A lone cysteine, the only one in its chain, lies on a strand of the target, a bacterial DUF2787 domain-containing protein. Around it, strands, helices and loops form the site approached by a nanobody of 112 residues. Every structure and every verdict on binding here comes from computation, and none from measurement.

Target sequence: MSQLTFATSTLPISHKLHDLLNEQFRASSLSSPALEGQLLLVFHFRDKAYSAENGGFHPVEIALSKMADAWHIDYLTEFAYFGHPYPELERCLDFDFQREEFFAAYQGWHPIKGSHEAQSLYQLWEHNFLAYVEMGVFDDITLR

Starting nanobody: EVQLVESGGGLVQAGGSLRLSCVASGITLSELWGAWYRQPPGNERDWVATILGGLTFYADSVKGRFTVSRDNAKNTLYLQMNSLEPEDTATYYCWDYGGDIWGQGTLVTVSS

This is the structural model for those sequences.
Amino acid sequence: MSQLTFATSTLPISHKLHDLLNEQFRASSLSSPALEGQLLLVFHFRDKAYSAENGGFHPVEIALSKMADAWHIDYLTEFAYFGHPYPELERCLDFDFQREEFFAAYQGWHPIKGSHEAQSLYQLWEHNFLAYVEMGVFDDITLR
Amino acid sequence: EVQLVESGGGLVQAGGSLRLSCVASGITLSELWGAWYRQPPGNERDWVATILGGLTFYADSVKGRFTVSRDNAKNTLYLQMNSLEPEDTATYYCWDYGGDIWGQGTLVTVSS
């Protein structure tokens, strides 16, 4: 199968995001037999110029797991450099569907289910992320 | 050319109020994530308040006294500070998610 079929998520994941993931999947060397043998996919979006000193676009990781006959988005995580004097790349914003919570640095974990605020926050985040992809700011995109 | 500029600091008596502004130029403030931090004299920079989409969060020491808000039309982030205490004396900095940038700071001095 040359296309990922997605299960429903508790946040309003757009068709555009699904299309992006399928585009990256089809560009990879994966095949239908490999999909039947692999139950996990992890997409990494990186701006190679991003550093603690110079800033840039925060890297994003999107993880999928196959359950029954569909792929579920397990999380969408954005990372940033934190810390002094030796900044390290750490989670700064995370939409975690296994926990049904979102994380924001310094604010901790908050519920997704039944939260209009979480829905609005996700839509803003997704809009920005897709715009950055379209602009070509992520010059290192990998799938494993 | 791309910068955040804080203003509205100054000397104020305990119990007074100040409104800090953070105006972006050369970029549009992110609607996703803005924050205020402060650095008391001789101390490290501490987190004060965050606006994240439609959510707001406050450090325990300022909760109920400070309010963060955003005016997208004016490209400005605000911090309303009420019931000021001498312990609020600090240089206040704004931060914006878009471009991961900081302002230069504005000094607030609260006298007893």

Residues are numbered sequentially along each chain, not by an antibody scheme. At the outset, the binder's CDR1 sets Leu32 against the target's helical Leu121, Leu124 and Trp125, and Trp33 against target Cys92, Leu93 and Ala105. CDR2 reaches target Gln107, His110, Glu117 and Leu121, while CDR3 meets target Glu78. Each trial is compared with the parent sequence, the best design so far, and only improvements are carried forward.

The first trial makes the mutation Gly53Arg in CDR2, which, relative to the parent sequence, is predicted to bind far worse. The glycine only grazes target Leu121 and Leu124, and with arginine the binder has no reliable placement. A long, charged side chain is presumably hard to accommodate beside two leucines.

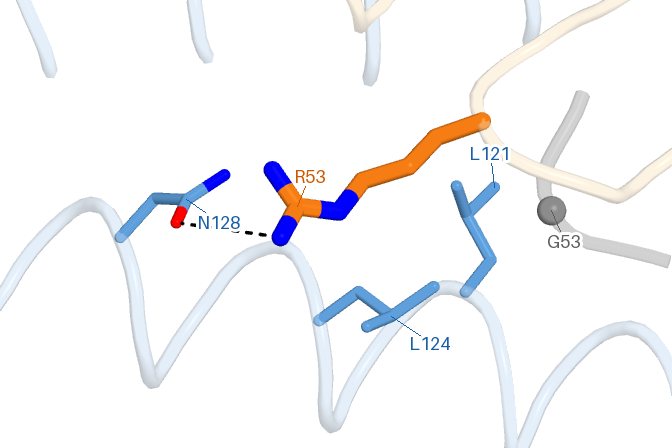
Gly53Arg near target Leu121, Leu124 and Asn128, with the old side chain in gray, the new one in orange and target residues in blue. Throughout, dashed lines are the polar contacts of just the one model drawn; the text counts only contacts that most of the models share.

Gly53Leu in the binder, compared with the same parent, produces much looser predicted binding. Leucine matches the chemistry of the neighbouring target leucines, yet again no trustworthy pose emerges. This suggests that the difficulty lies in space or backbone shape more than in charge.

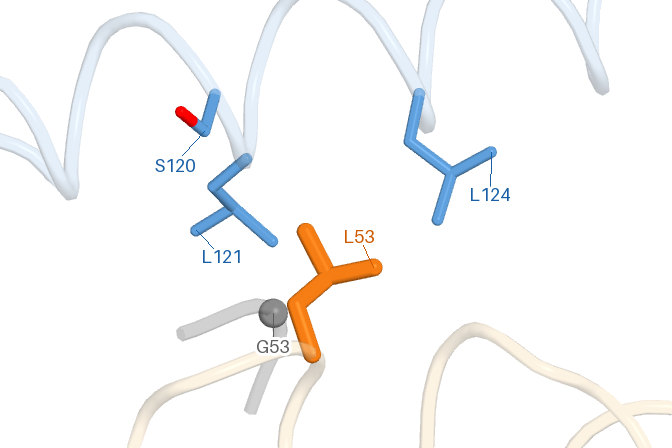
Gly53Leu beside target Ser120, Leu121 and Leu124.

Tyr97Arg, in CDR3, is a large loss for modelled binding. The tyrosine rests against target Glu78 and hydrogen bonds to it. Arginine could in principle form a salt bridge there, but the complex becomes too uncertain to show one. Opposite charges alone do not guarantee a fit.

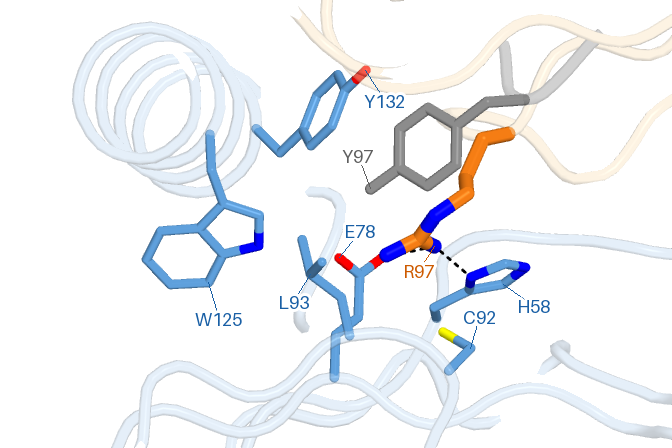
Tyr97Arg among target His58, Glu78, Cys92, Leu93, Trp125 and Tyr132.

For the Leu52Ile variant, in CDR2, the interface is expected to bind worse. Leucine lies against target Leu121, whereas its isomer leaves the binder's position in doubt. Moving the branch closer to the backbone may spoil the fit, although no contacts are available to confirm it.

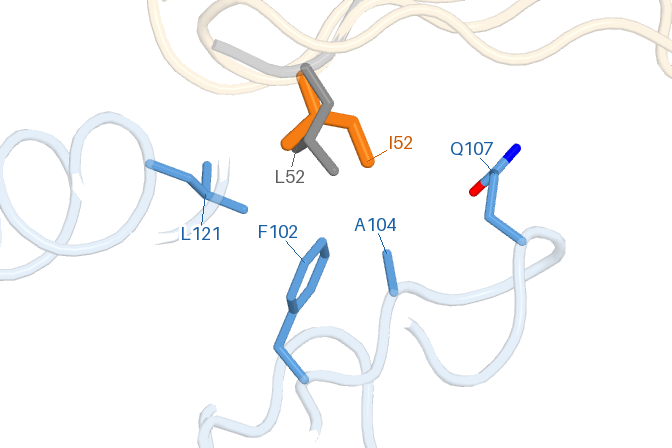
Leu52Ile with target Phe102, Ala104, Gln107 and Leu121.

Relative to the parent sequence, the binder's CDR2 mutation Phe57Asn is predicted to bind better, and it is kept. The ring lies against target Gln107 and His110, while asparagine instead meets target Tyr106 and hydrogen bonds to its backbone. Binder Tyr37 also gains a bond to Tyr106, though binder Thr50 releases Gln107. A small amide seems well suited to this accessible stretch of target backbone.

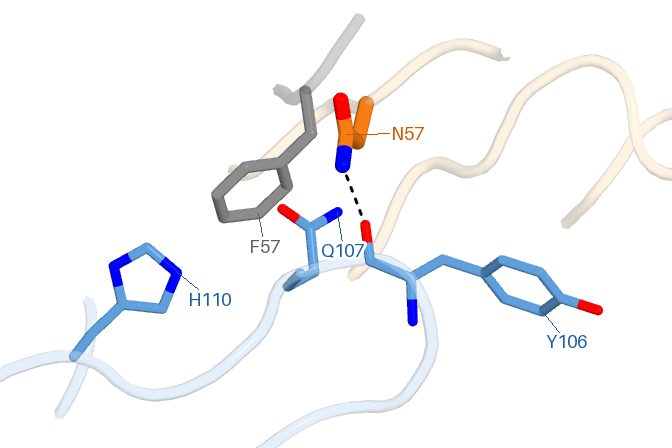
Phe57Asn beside target Tyr106, Gln107 and His110.

Ser30Asn and Leu32Trp in CDR1, compared with the new parent, together produce much looser computed binding. Position 30 loses its faint contact with target Asn128. Position 32 trades target Leu121 and Trp125 for Ser120 and Leu124, the binder shifts, and its Trp33 leaves target Cys92. The indole may be too large for the leucine's place, but the two mutations are not tested apart.

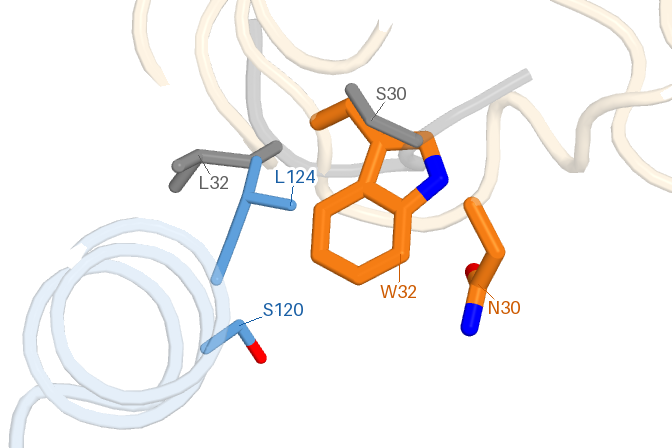
Leu32Trp and Ser30Asn near target Ser120 and Leu124, with the old binder laid onto the new pose.

Leu55Trp, in CDR2, is a gain for predicted binding and joins the parent sequence. Tryptophan keeps the leucine's contacts with target Phe102 and Glu117 and adds Gln107, to which binder Asn57 now hydrogen bonds. The broader ring plausibly covers this patch more fully, outweighing losses such as the bond from binder Tyr37 to target Tyr106.

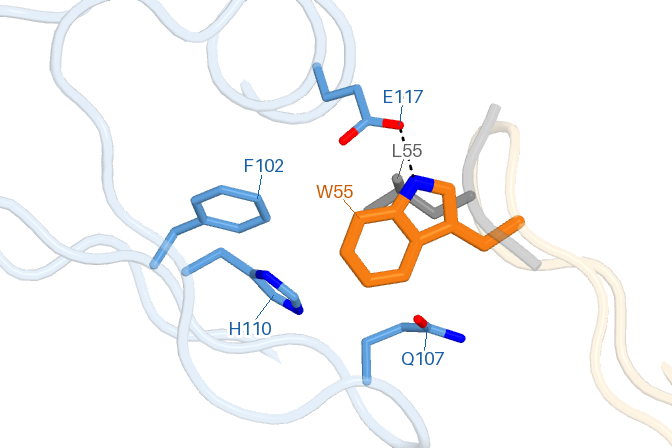
Leu55Trp among target Phe102, Gln107, His110 and Glu117.

For the Gly53Tyr variant, the modelled interface binds far worse. Where glycine merely brushes target Leu121, tyrosine contacts target Leu124 and hydrogen bonds to Ser120. However, the bonds from binder Ser30 to target Asn128 and from binder Asn57 to target Gln107 disappear. Charged, aliphatic and aromatic replacements have all fared badly, which suggests that this position needs to stay small.

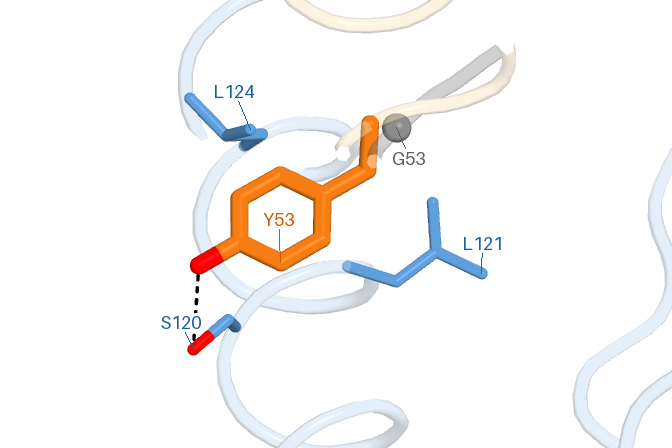
Gly53Tyr beside target Ser120, Leu121 and Leu124.

Relative to the parent sequence, the CDR3 pair Tyr97Asp and Gly99Pro is predicted to bind far worse. The tyrosine contacts target His58, Glu78, Asn128 and Tyr132. Aspartate bonds to His58 through its own backbone but places a negative charge near Glu78, while proline settles against target Phe57. Lost packing and repulsion are likely costs, though neither mutation is isolated.

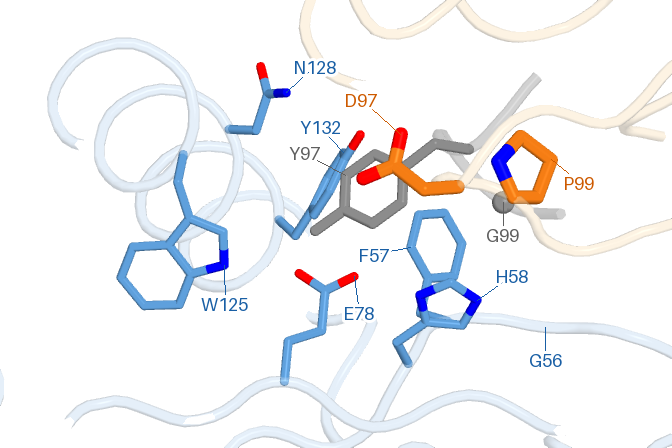
Tyr97Asp and Gly99Pro with target Phe57, His58, Glu78, Asn128 and Tyr132.

Trp33Met with Tyr97Asp, compared with the same parent, produces much looser predicted binding. In CDR1, methionine keeps target Cys92 and gains Leu93 but gives up Ala105 and Tyr106. Aspartate again sits close to target Glu78, and binder Asp100 loses target Gly55. Removing two large aromatic groups may leave this pose with too little support.

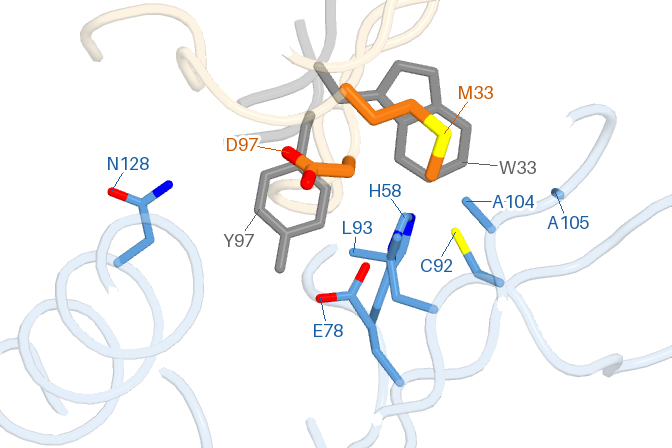
Tyr97Asp and Trp33Met with target His58, Glu78, Cys92, Leu93 and Ala105.

Gly99Pro with Asp100Glu, both in CDR3, amounts to a gain for computed binding, and the pair is retained. Proline lies against target Phe57 and Tyr132, where glycine makes scant contact. Aspartate simply rests on target Gly55 and Gly56, but the longer glutamate hydrogen bonds to target Tyr50 and His58 and pairs backbone to backbone with Gly56. The binder shifts as well. Extra reach and a stiffer loop may both help, and the credit cannot be divided.

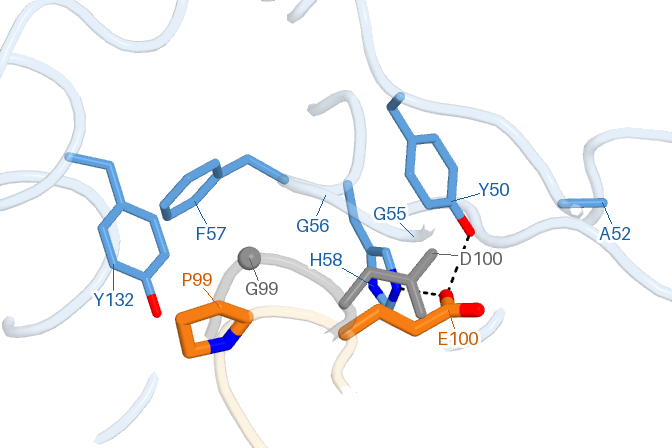
Asp100Glu and Gly99Pro with target Tyr50, Gly55, Gly56, Phe57, His58 and Tyr132.

When Trp33Met and Tyr97Asp are made in this parent, the interface is expected to bind better, and both are carried forward. Methionine keeps target Leu93, Ala104 and Ala105, exchanging Leu121 for Cys92. Aspartate surrenders the tyrosine's packing and its bond to target Glu78, gaining a backbone bond to target His58 while its charge lies near Glu78. Binder Ile27 now reaches target Phe57, and binder Ser30 regains target Asn128. The same pair fared far worse before positions 99 and 100 changed, so the new CDR3 attachment plausibly lets smaller residues settle into the site.

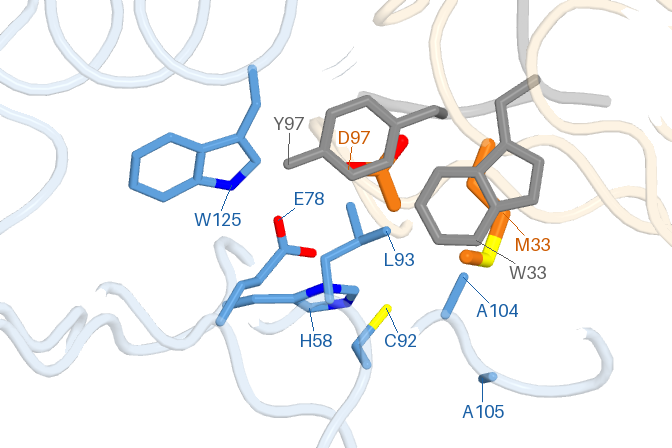
Trp33Met and Tyr97Asp with target His58, Glu78, Cys92, Leu93, Ala104 and Ala105.

Relative to the updated parent sequence, Asp96Glu in CDR3 is predicted to bind worse. Aspartate skims target His58, and glutamate finds no lasting partner. Binder Ile27 and Trp95 lose target Phe57 and Cys92, respectively, so the extra length may act indirectly through loop shape.

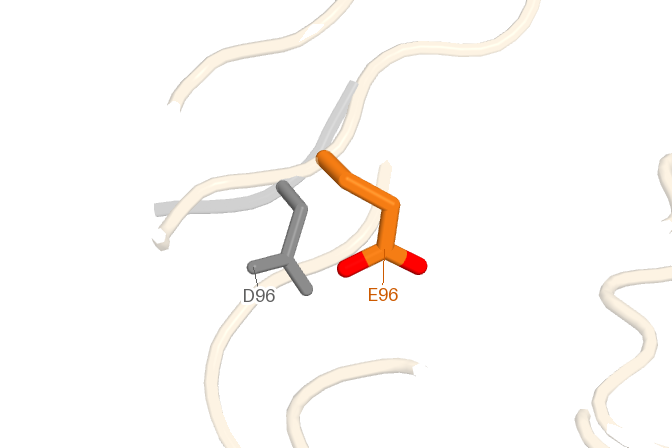
Asp96Glu, with no target residue close enough to be drawn.

Met33Gln and Trp55Leu in the binder, compared with the parent sequence, produce looser modelled binding. Glutamine only brushes the four target residues that methionine presses against. Leucine keeps target His110 and bonds through its backbone to Gln107, but loses Phe102 and Glu117. Both mutations remove nonpolar surface, and either could be responsible.

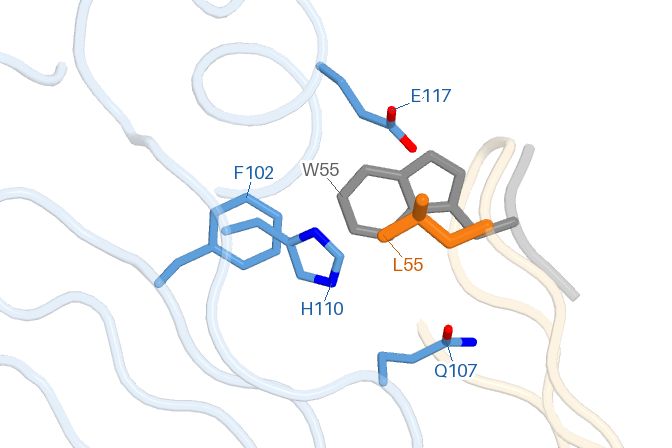
Trp55Leu among target Phe102, Gln107, His110 and Glu117.

The single reversion Met33Trp is a large loss for predicted binding. Tryptophan still contacts target Cys92, Leu93 and Ala105 but misses Ala104, and its CDR1 neighbours Ile27, Ser30 and Leu32 each lose a contact. This isolates the value of methionine in the present background, where its flexible chain probably lets the whole loop sit closer.

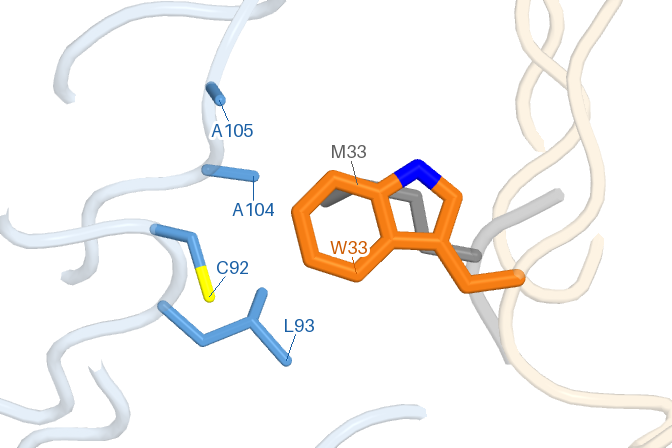
Met33Trp beside target Cys92, Leu93, Ala104 and Ala105.

For the Gly98Ser variant, in CDR3, the computed interface binds worse. Glycine lightly touches target Gly56, Phe57, His58 and Tyr132, whereas serine hydrogen bonds to Tyr132 through both side chain and backbone. Meanwhile binder Ile27, Leu32 and Trp95 lose target Phe57, Leu121 and Phe82, respectively. The new bonds apparently do not repay the lost packing.

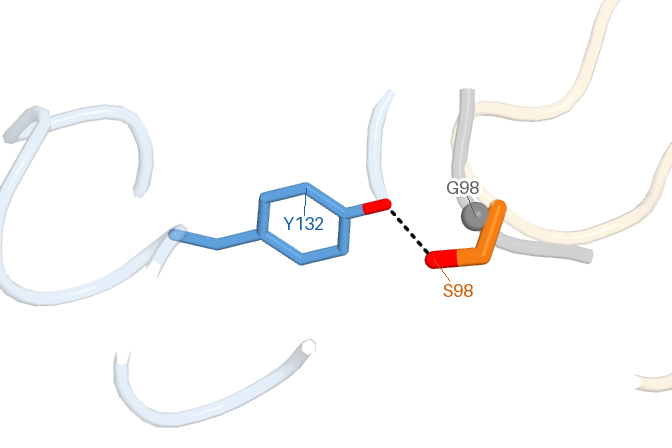
Gly98Ser beside target Tyr132.

Relative to the parent sequence, Leu32Arg in CDR1 is expected to bind far worse. Leucine nestles among target Leu93, Leu121, Leu124 and Trp125. Arginine keeps only Leu124 and hydrogen bonds to target Tyr132, as might be anticipated for a charge that avoids burial in a hydrophobic cluster.

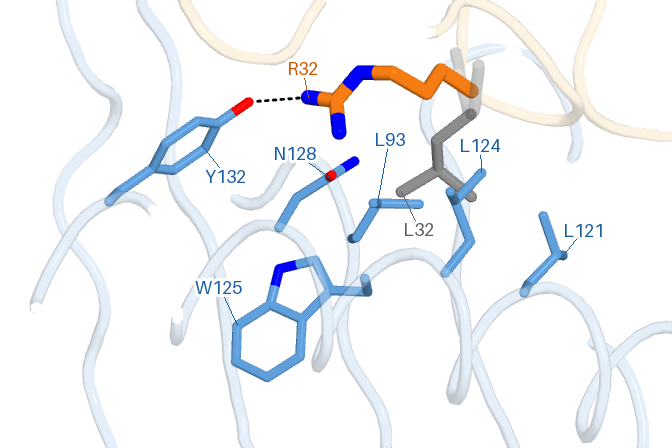
Leu32Arg among target Leu93, Leu121, Leu124, Trp125 and Tyr132.

Thr56Ser in CDR2 with Asp97Ala in CDR3, compared with the parent sequence, produces much looser predicted binding. Position 56 hardly meets target Gln107 in either form. Alanine removes the like charge near target Glu78, but the backbone bond to target His58 goes too, along with packing by binder Ile27, Met33 and Trp95. Aspartate may help shape CDR3, although a contribution from Thr56Ser cannot be excluded.

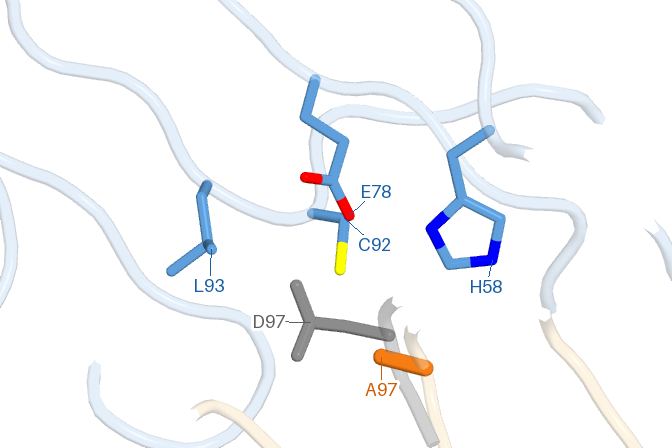
Asp97Ala with target His58, Glu78, Cys92 and Leu93.

The best design overall comes from the twelfth trial and is predicted to bind far better than the start, with a confidently modelled interface. It carries Trp33Met, Leu55Trp, Phe57Asn, Tyr97Asp, Gly99Pro and Asp100Glu.

Final nanobody: EVQLVESGGGLVQAGGSLRLSCVASGITLSELMGAWYRQPPGNERDWVATILGGWTNYADSVKGRFTVSRDNAKNTLYLQMNSLEPEDTATYYCWDDGPEIWGQGTLVTVSS

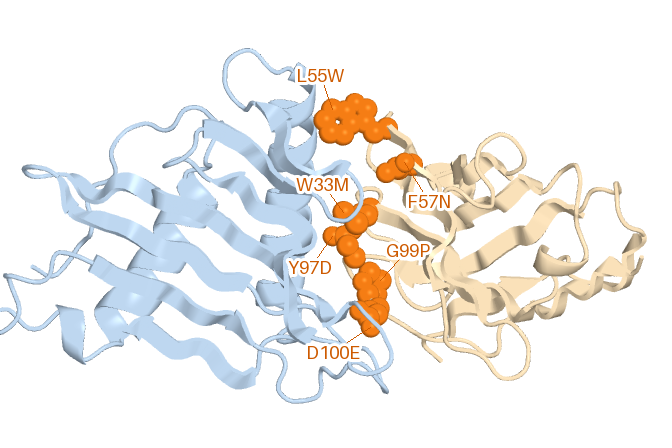
The whole final complex, with the target in pale blue, the binder in pale orange and the side chains that differ from the start as orange spheres.

For this target, the predictions favor a hydrophobic centre of moderate bulk: binder Leu32 among the target's leucines and Trp125, Met33 over target Cys92 through its neighbours Leu93, Ala104 and Ala105, and Leu52 against target Leu93 and Leu121. In CDR2 they favor a broad aromatic ring at 55 and a small amide at 57 that can reach the backbone of target Tyr106. In CDR3 they favor Pro99 with Glu100 against the target loop from Tyr50 to His58, and the pair Met33 and Asp97 is favored only with those two in place. Binder Trp95 adds packing on target His58, Phe82 and Cys92, while framework Tyr37 and Trp47 hold target Tyr106.

The predictions disfavor bulky replacements for binder Gly53, arginine and possibly tryptophan at 32, isoleucine at 52, and the larger side chains tried at 96 and 98. They also give no support to choosing position 97 by charge alone, or to adding a hydrogen bond at the expense of several established packing contacts.